# A helical minibinder against a bacterial metal-sensitive transcriptional regulator

The surface covered on this bacterial metal-sensitive transcriptional regulator was a helical, leucine-rich patch bordered by charged side chains. The binder, 71 residues long, lay across it with its N-terminal loop and first two helices. All structures and binding outcomes here were computed, and none was tested experimentally.

Target: MPDAIPDPLPSAPATSSRDSDARIVARLRSVEGHVRGVQRMVEEGAYCVEVVHQIDAVQKALGKVSALLLDRHLRHCATAAIRGDDPAERERVLGELLDVFEAGRR

Starting binder: DEPSRDEILFSIYAEIAEYARRGDYPKARRLAELILFIAEGIEDPSPEMRESLRRIRDLKRRVDEADAAAR

Structure prediction before any mutation:
């Protein structure tokens, strides 16, 4: 078999990483509730302009979640690349980060 | 023990400038756009961070101008 499924990672995350995940999940739960609220507005015949304003707010909230995740990933990658002082590794890490960023914008 | 955000921004500025010196304007622009996107999600940036971001915006403008001139 050419592909083996790796075992799940054991729980040994960095303390600040777990706190960051909790904040991100809390923001996502808030967005989930916000979207359900917008759904109810449409079902009740709310004014189109008000619904669009709420959709814009949801999009901005998700943008902040994306920015937080990219910031965390950048800090993690920069730690390895900066502290290692390897130009080739730095270029590879930055390229990967750019690929993720651009994929999320589609 | 992690690098500070200011240390990261300084390092990224240097990388953007390096891509521009090599003539890889698209990559220089994309890296600048990424950093500015991340920074816009930051609440209450320090004066030092605001200055660093201003420098990155200025560098991006020059990169965009150089890219346009090269076409």
């Amino acid at each position: 078999m050419p592909d083996a499924i790796p075992d799940p990672l054991p729980s040994a995350p960095a303390t600040s990483s777990r706190d960051s995940d909790a904040r991100i999940v809390a923001r996502l739960r808030s967005v989930e509730g916000h979207v359900r609220g917008v759904q109810r507005m449409v079902e009740e015949g709310a004014y189109c302009v008000e619904v669009v304003h709420q959709i814009d707010a949801v999009q901005k909230a998700l943008g902040k979640v994306s920015a937080l995740l990219l910031d965390r990933h950048l800090r993690h990658c920069a730690t390895a690349a900066i502290r290692g002082d390897d130009p080739a590794e730095r270029e590879r890490v930055l390229g990967e980060l750019l690929d993720v960023f651009e994929a999320g914008r589609r | 023990d992690e690098p500070s955000r200011d240390e990261i921004l300084f390092s990224i500025y240097a990388e953007i400038a390096e891509y521009a010196r090599r003539g890889d304007y698209p990559k220089a622009r994309r890296l600048a756009e990424l950093i500015l996107f991340i920074a816009e999600g930051i609440e209450d940036p320090s004066p030092e961070m605001r200055e660093s971001l201003r420098r990155i915006r200025d560098l991006k403008r020059r990169v965009d101008e150089a890219d346009a001139a090269a076409r």

Each variant was built on the best design so far and compared with it. Substitutions always refer to the binder.

## K27A/L34Q

The K27A/L34Q variant was predicted to bind less tightly than the starting design. In helix 2, L34 had rested against target L97, L98 and F101, while K27 only grazed the target. The variant could not be placed reliably. A polar amide probably suited that oily patch poorly, though the substitutions were not separated.

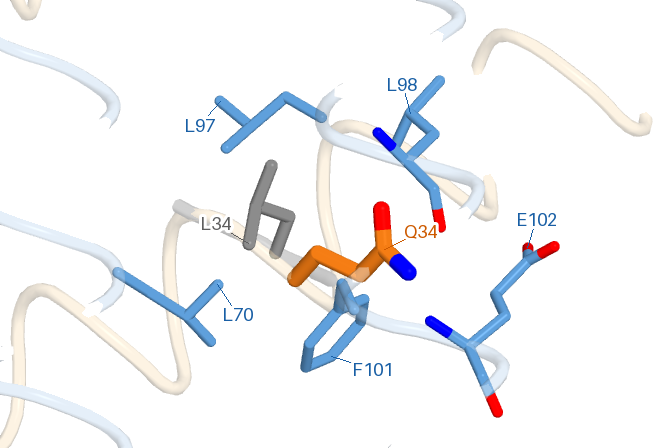
L34Q on the earlier pose near target L97, L98 and F101, with the old side chain gray, the new one orange and the target blue. Each close-up shows one of several predicted models, with close polar atoms joined by dashes; some don't hold up in repeat predictions, and the text doesn't count them.

## D1G

With D1G, predicted binding was about flat. D1 had hydrogen-bonded to target R83 through its backbone, which glycine could also do, but the variant's pose was too uncertain to confirm this.

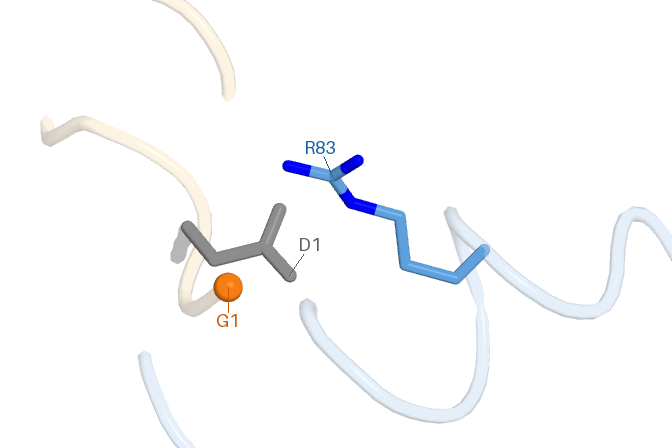
D1G on the earlier pose, beside target R83.

## E33V/F37I

After E33V/F37I, the model showed a loss in affinity. E33 had formed a salt bridge with target R105, and the F37 ring had covered target S66, A67, L70 and F101. No dependable pose emerged, so either the missing charge or the smaller, branched isoleucine could have been responsible.

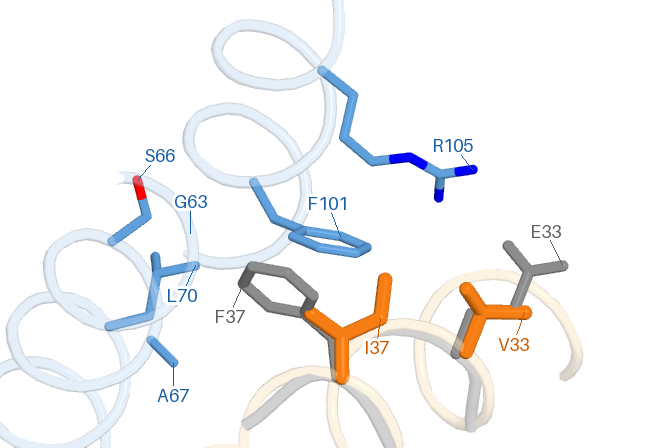
E33V and F37I on the earlier pose, near target A67, L70, F101 and R105.

## D44E

Predicted binding stayed put with D44E. Neither acid at this loop position held a steady contact with the target. Binder Y19 stopped resting on target E91, at no evident cost.

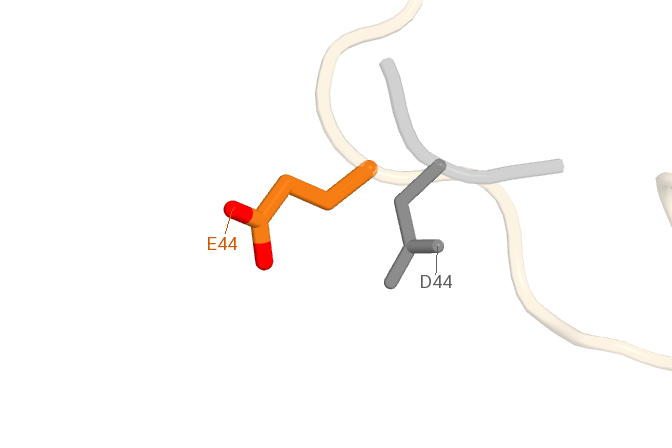
D44E, with no target residue close enough to draw.

## I12M/E15I

For I12M/E15I, the computed verdict was a gain. In helix 1, I12 had only brushed target L94, whereas the longer methionine settled against target L74. I15 gave up the glutamate's salt bridge to target R90 but still leaned on R90 and L94, suggesting that nonpolar contact mattered more here than charge.

Binder Y19 also gained a hydrogen bond to target E91, and binder R30 reached target L98 and D99. Both substitutions were carried forward.

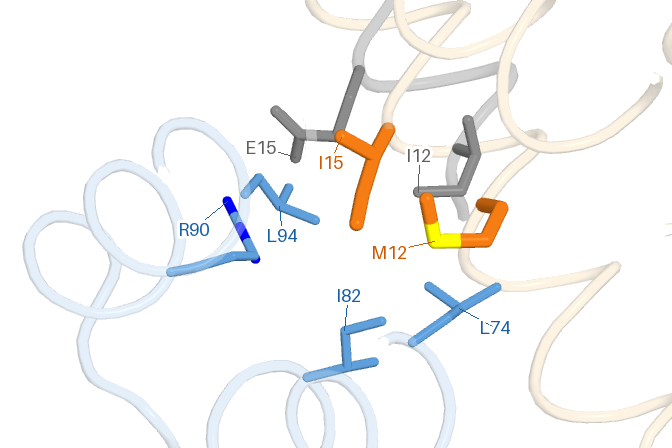
I12M and E15I among target L74, I82, R90 and L94.

## D1G/E2P/I8L/G41A

The D1G/E2P/I8L/G41A variant was predicted to bind more tightly than the best design so far. G1 kept the backbone bond to target R83, and P2 traded a salt bridge with target R75 for packing against H76. L8 held target L74 and R75 but let go of A78.

In helix 2, G41 had hardly reached target A67, while A41 met target K64 and L68. Alanine also favors a helix more than glycine does, although no single substitution could be credited. All four were kept.

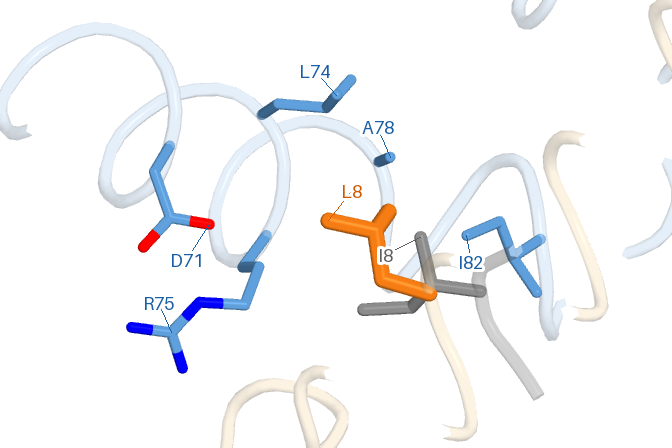
I8L beside target D71, L74, R75, A78 and I82.

## R5L/R22P/A28V/F37R

With R5L/R22P/A28V/F37R, predicted binding was sharply down, and no reliable pose remained. R5L removed a salt bridge to target D71, and F37R put a charge where a ring had lain on a largely nonpolar surface. R22 and A28 had made little or no contact, but proline could have disturbed the end of helix 1.

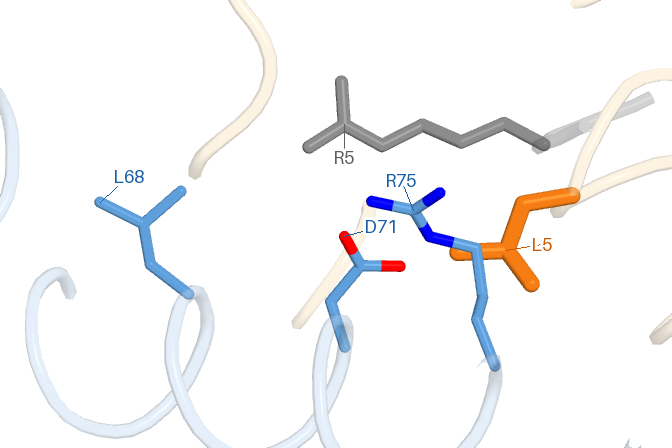
R5L on the earlier pose, near target L68, D71 and R75.

## L31P/I38V

After L31P/I38V, computed affinity fell. L31 had sat against target L94, whereas proline only skimmed L94 and L98, and neighboring binder R30 lost its packing on target E102. V38 retained the isoleucine's partners, target L70 and D71. A proline within helix 2 was therefore the likelier cause.

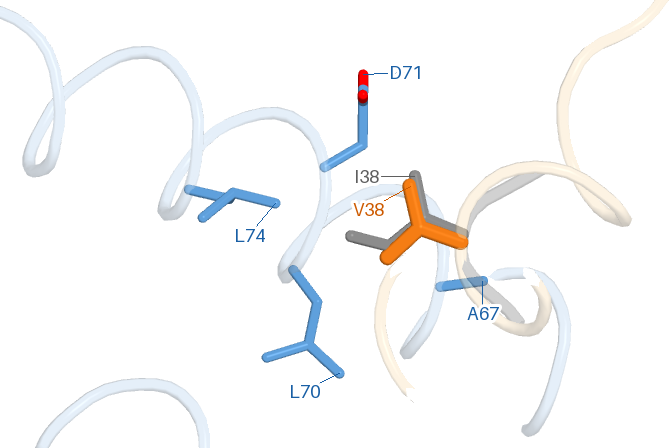
I38V facing target A67, L70, D71 and L74.

## K27R/F37Q/E40K/E43D

Predicted binding dropped steeply with K27R/F37Q/E40K/E43D, and the variant found no trustworthy pose. Binder K27 had paired with target E91 and binder E43 with target R27, while E40 had no steady partner. K27R and E43D preserved charge, so suspicion fell more on the loss of the F37 ring.

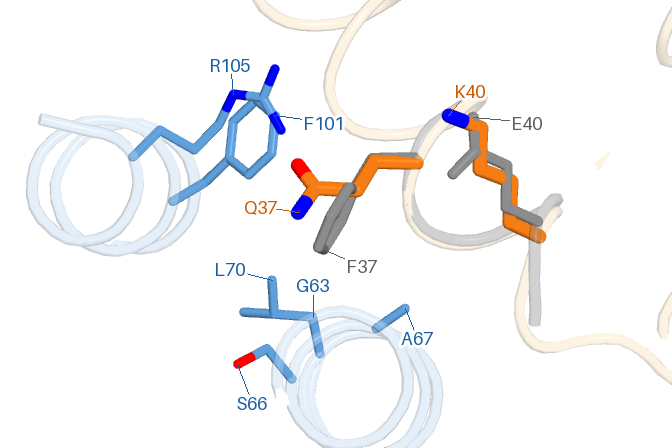
F37Q and E40K on the earlier pose, near target A67, L70, F101 and R105.

## Y19R

For Y19R, the computed verdict was neutral. The tyrosine's hydrogen bond and packing with target E91 gave way to a salt bridge with the same residue, apparently an even exchange. Binder K27 and L31 picked up contact with target L98, but the substitution was not retained.

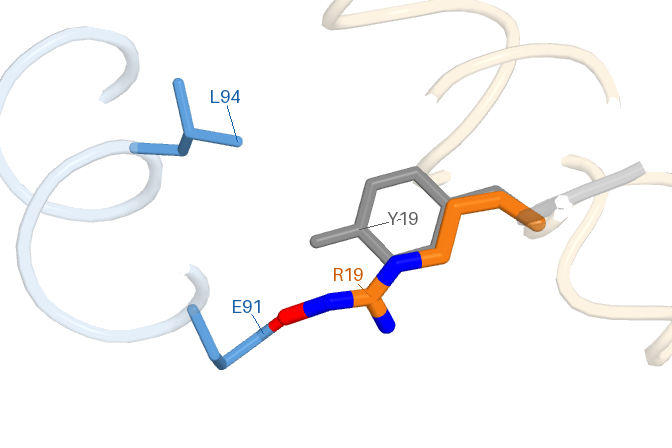
Y19R beside target E91 and L94.

## P2R/Y19K/I38A/A41S

The P2R/Y19K/I38A/A41S variant was predicted to bind far less tightly, with no dependable pose. I38A cut back the side chain covering target L70 and D71, and A41S brought a hydroxyl toward target L68. The contacts of P2 with target H76 and Y19 with target E91 were also at stake, so the cause remained unresolved.

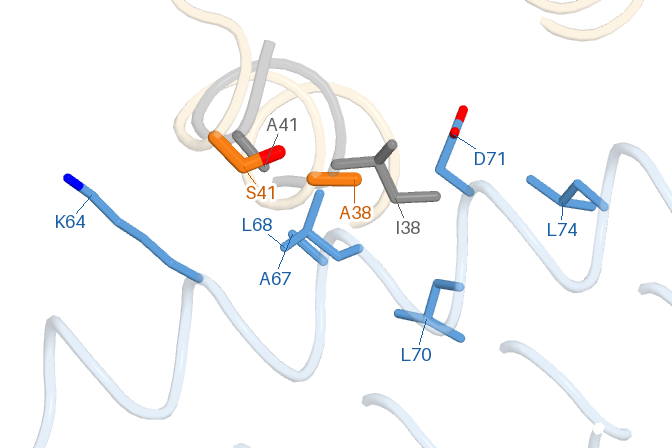
I38A and A41S near target K64, L68, L70 and D71.

## K27M

With K27M, predicted binding was up. The lysine's salt bridge to target E91 disappeared, and methionine lay against E91 and L98 instead. Binder L31 also engaged target L98, and I15 reached target I82. A long, uncharged side chain seemed to extend the hydrophobic patch, outweighing the lost ion pair. K27M was carried forward.

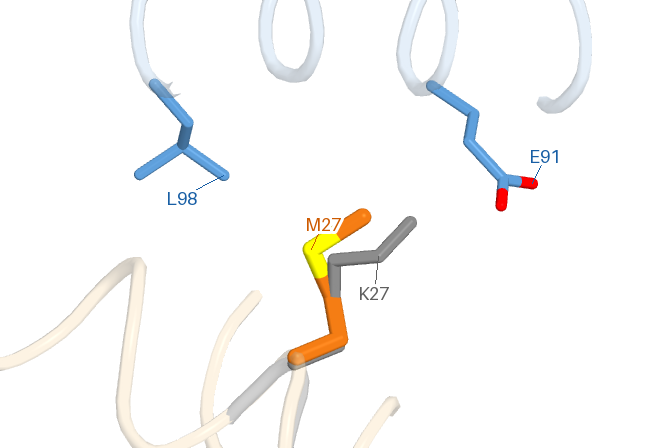
K27M between target E91 and L98, with the old binder laid onto the new pose.

## P3E/S4D

After P3E/S4D, the model showed weaker binding. P3 had rested on target R75, T79 and R83, with a backbone hydrogen bond to R75. E3 held no steady contact, and position 4 stayed marginal. Despite the nearby target arginines, added acids apparently could not replace the proline's fit.

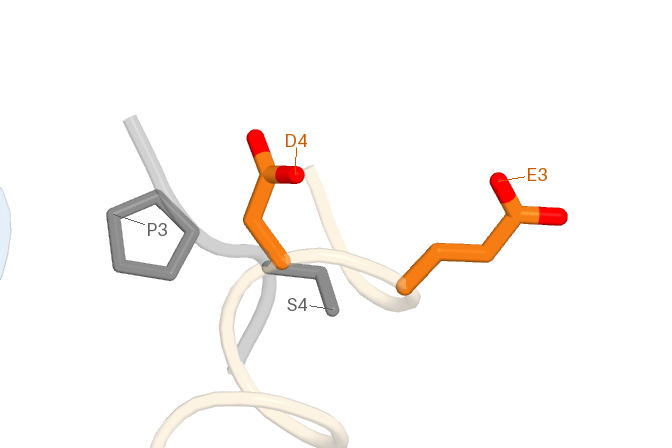
P3E and S4D, with the old binder laid onto the new pose and no target residue close enough to draw.

## E7I/F37Y

Predicted binding went down steeply with E7I/F37Y, leaving no reliable pose. E7I removed a salt bridge to target R83. Tyrosine kept the ring at 37 but added a hydroxyl, for which the site around target G63, S66 and A67 may have had no room. Either change could have done the damage.

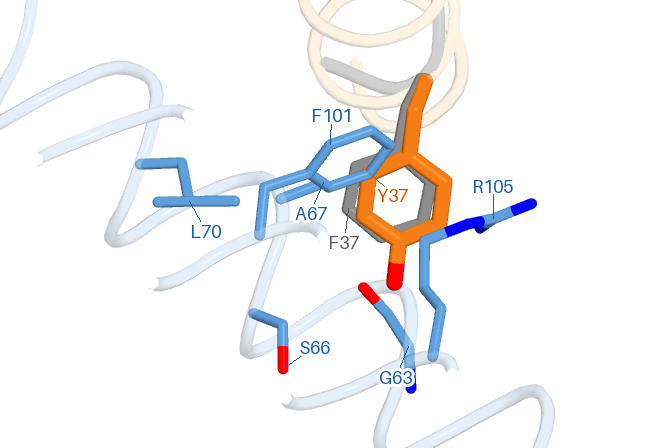
F37Y on the earlier pose, near target G63, S66, A67, L70 and F101.

## F37Q

For F37Q alone, the computed verdict was a large loss, again without a dependable pose. Glutamine presumably could not replace the broad nonpolar face that phenylalanine laid across target G63, S66, A67, L70 and F101. This substitution could by itself have explained the earlier result with K27R/F37Q/E40K/E43D.

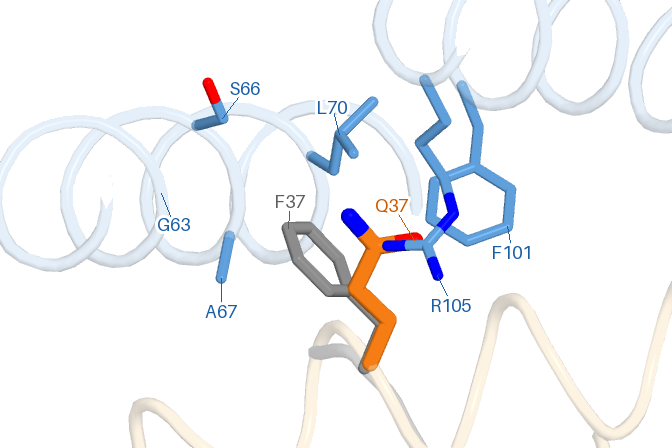
F37Q on the earlier pose, near target G63, S66, A67, L70 and F101.

## P3M/E33V

The P3M/E33V variant was predicted to bind more tightly. M3 kept the proline's contacts, reached target I82 and added a main-chain hydrogen bond with target R75, plausibly because methionine has the backbone NH that proline lacks. V33 packed against target F101, which E33 had by then only grazed.

Both were kept. The result also pointed to F37I as the likelier culprit in E33V/F37I, although the background had changed.

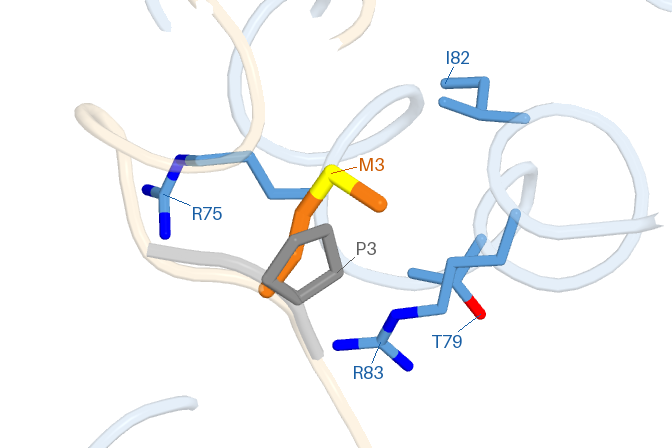
P3M among target R75, T79, I82 and R83.

## E40D/E65A

With E40D/E65A, predicted binding was essentially flat. Neither position, in helices 2 and 3 respectively, touched the target steadily before or after, and the pair was not adopted.

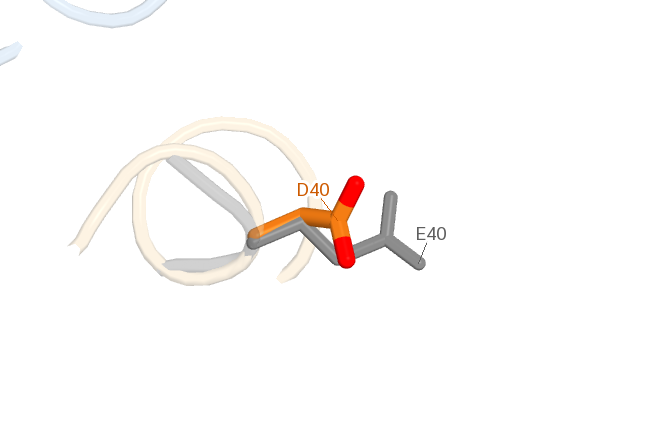
E40D, with the old binder laid onto the new pose and no target residue close enough to draw.

## I35L

After I35L, computed affinity fell sharply and the pose became uncertain. I35 had made only glancing contact with target L74, so the contacts did not explain this. Its branching may have mattered to the packing of the binder's own helices.

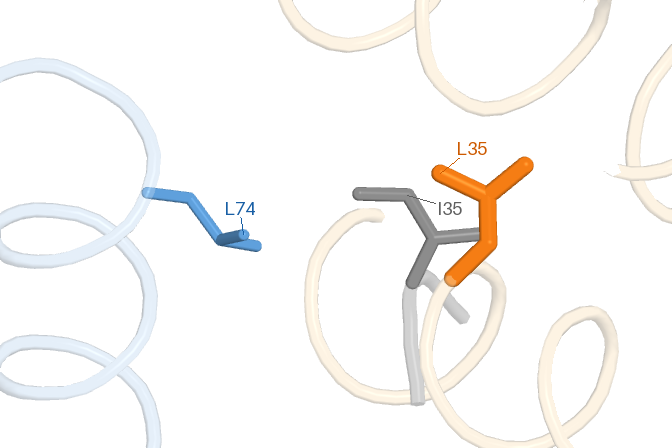
I35L on the earlier pose, near target L74.

## The final design and what the target wants

The best design overall carried D1G/E2P/P3M/I8L/I12M/E15I/K27M/E33V/G41A. It was predicted to bind far better than the start, with a confidently modelled interface.

Final binder: GPMSRDELLFSMYAIIAEYARRGDYPMARRLAVLILFIAEAIEDPSPEMRESLRRIRDLKRRVDEADAAAR

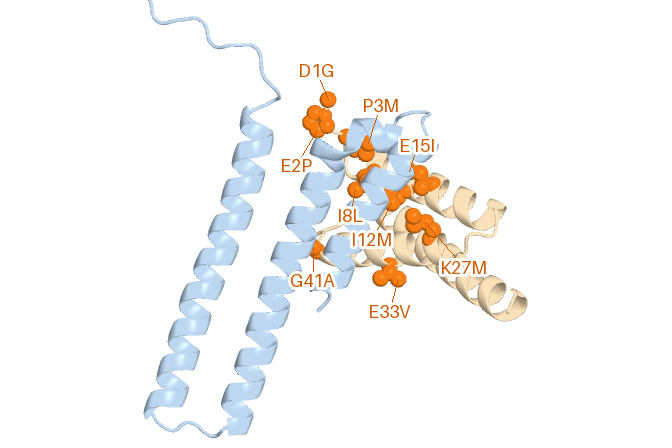
The final complex, with the target pale blue, the binder pale orange and side chains changed from the start as orange spheres.

The predictions favored a continuous nonpolar face on binder helix 2. F37 lay over target A67, L70 and F101, with L31 and L34 covering target L94, L97 and L98, and I38 against target L70. Methionine at 27 extended that face, and V33 and A41 joined it in variants with improved predicted binding.

Toward the N-terminus, the favored designs had hydrophobic residues at 3, 8, 12 and 15, beside target L74, R75, I82 and L94, and backbone hydrogen bonds to target R75 and R83. Around the rim, binder R5 paired with target D71, E7 with R83, R30 with D99 and E102, and E43 with K64, though none of these bridges was tested alone. Position 19 accepted tyrosine or arginine, and 40, 44 and 65 tolerated the changes tried there without other interface substitutions.

The predictions argued most directly against glutamine at 37 and leucine at 35, and every variant that replaced F37 fared worse. Less certainly, because other substitutions accompanied them, they disfavored helical prolines, glutamine at 34, alanine at 38 and acids at 3 and 4.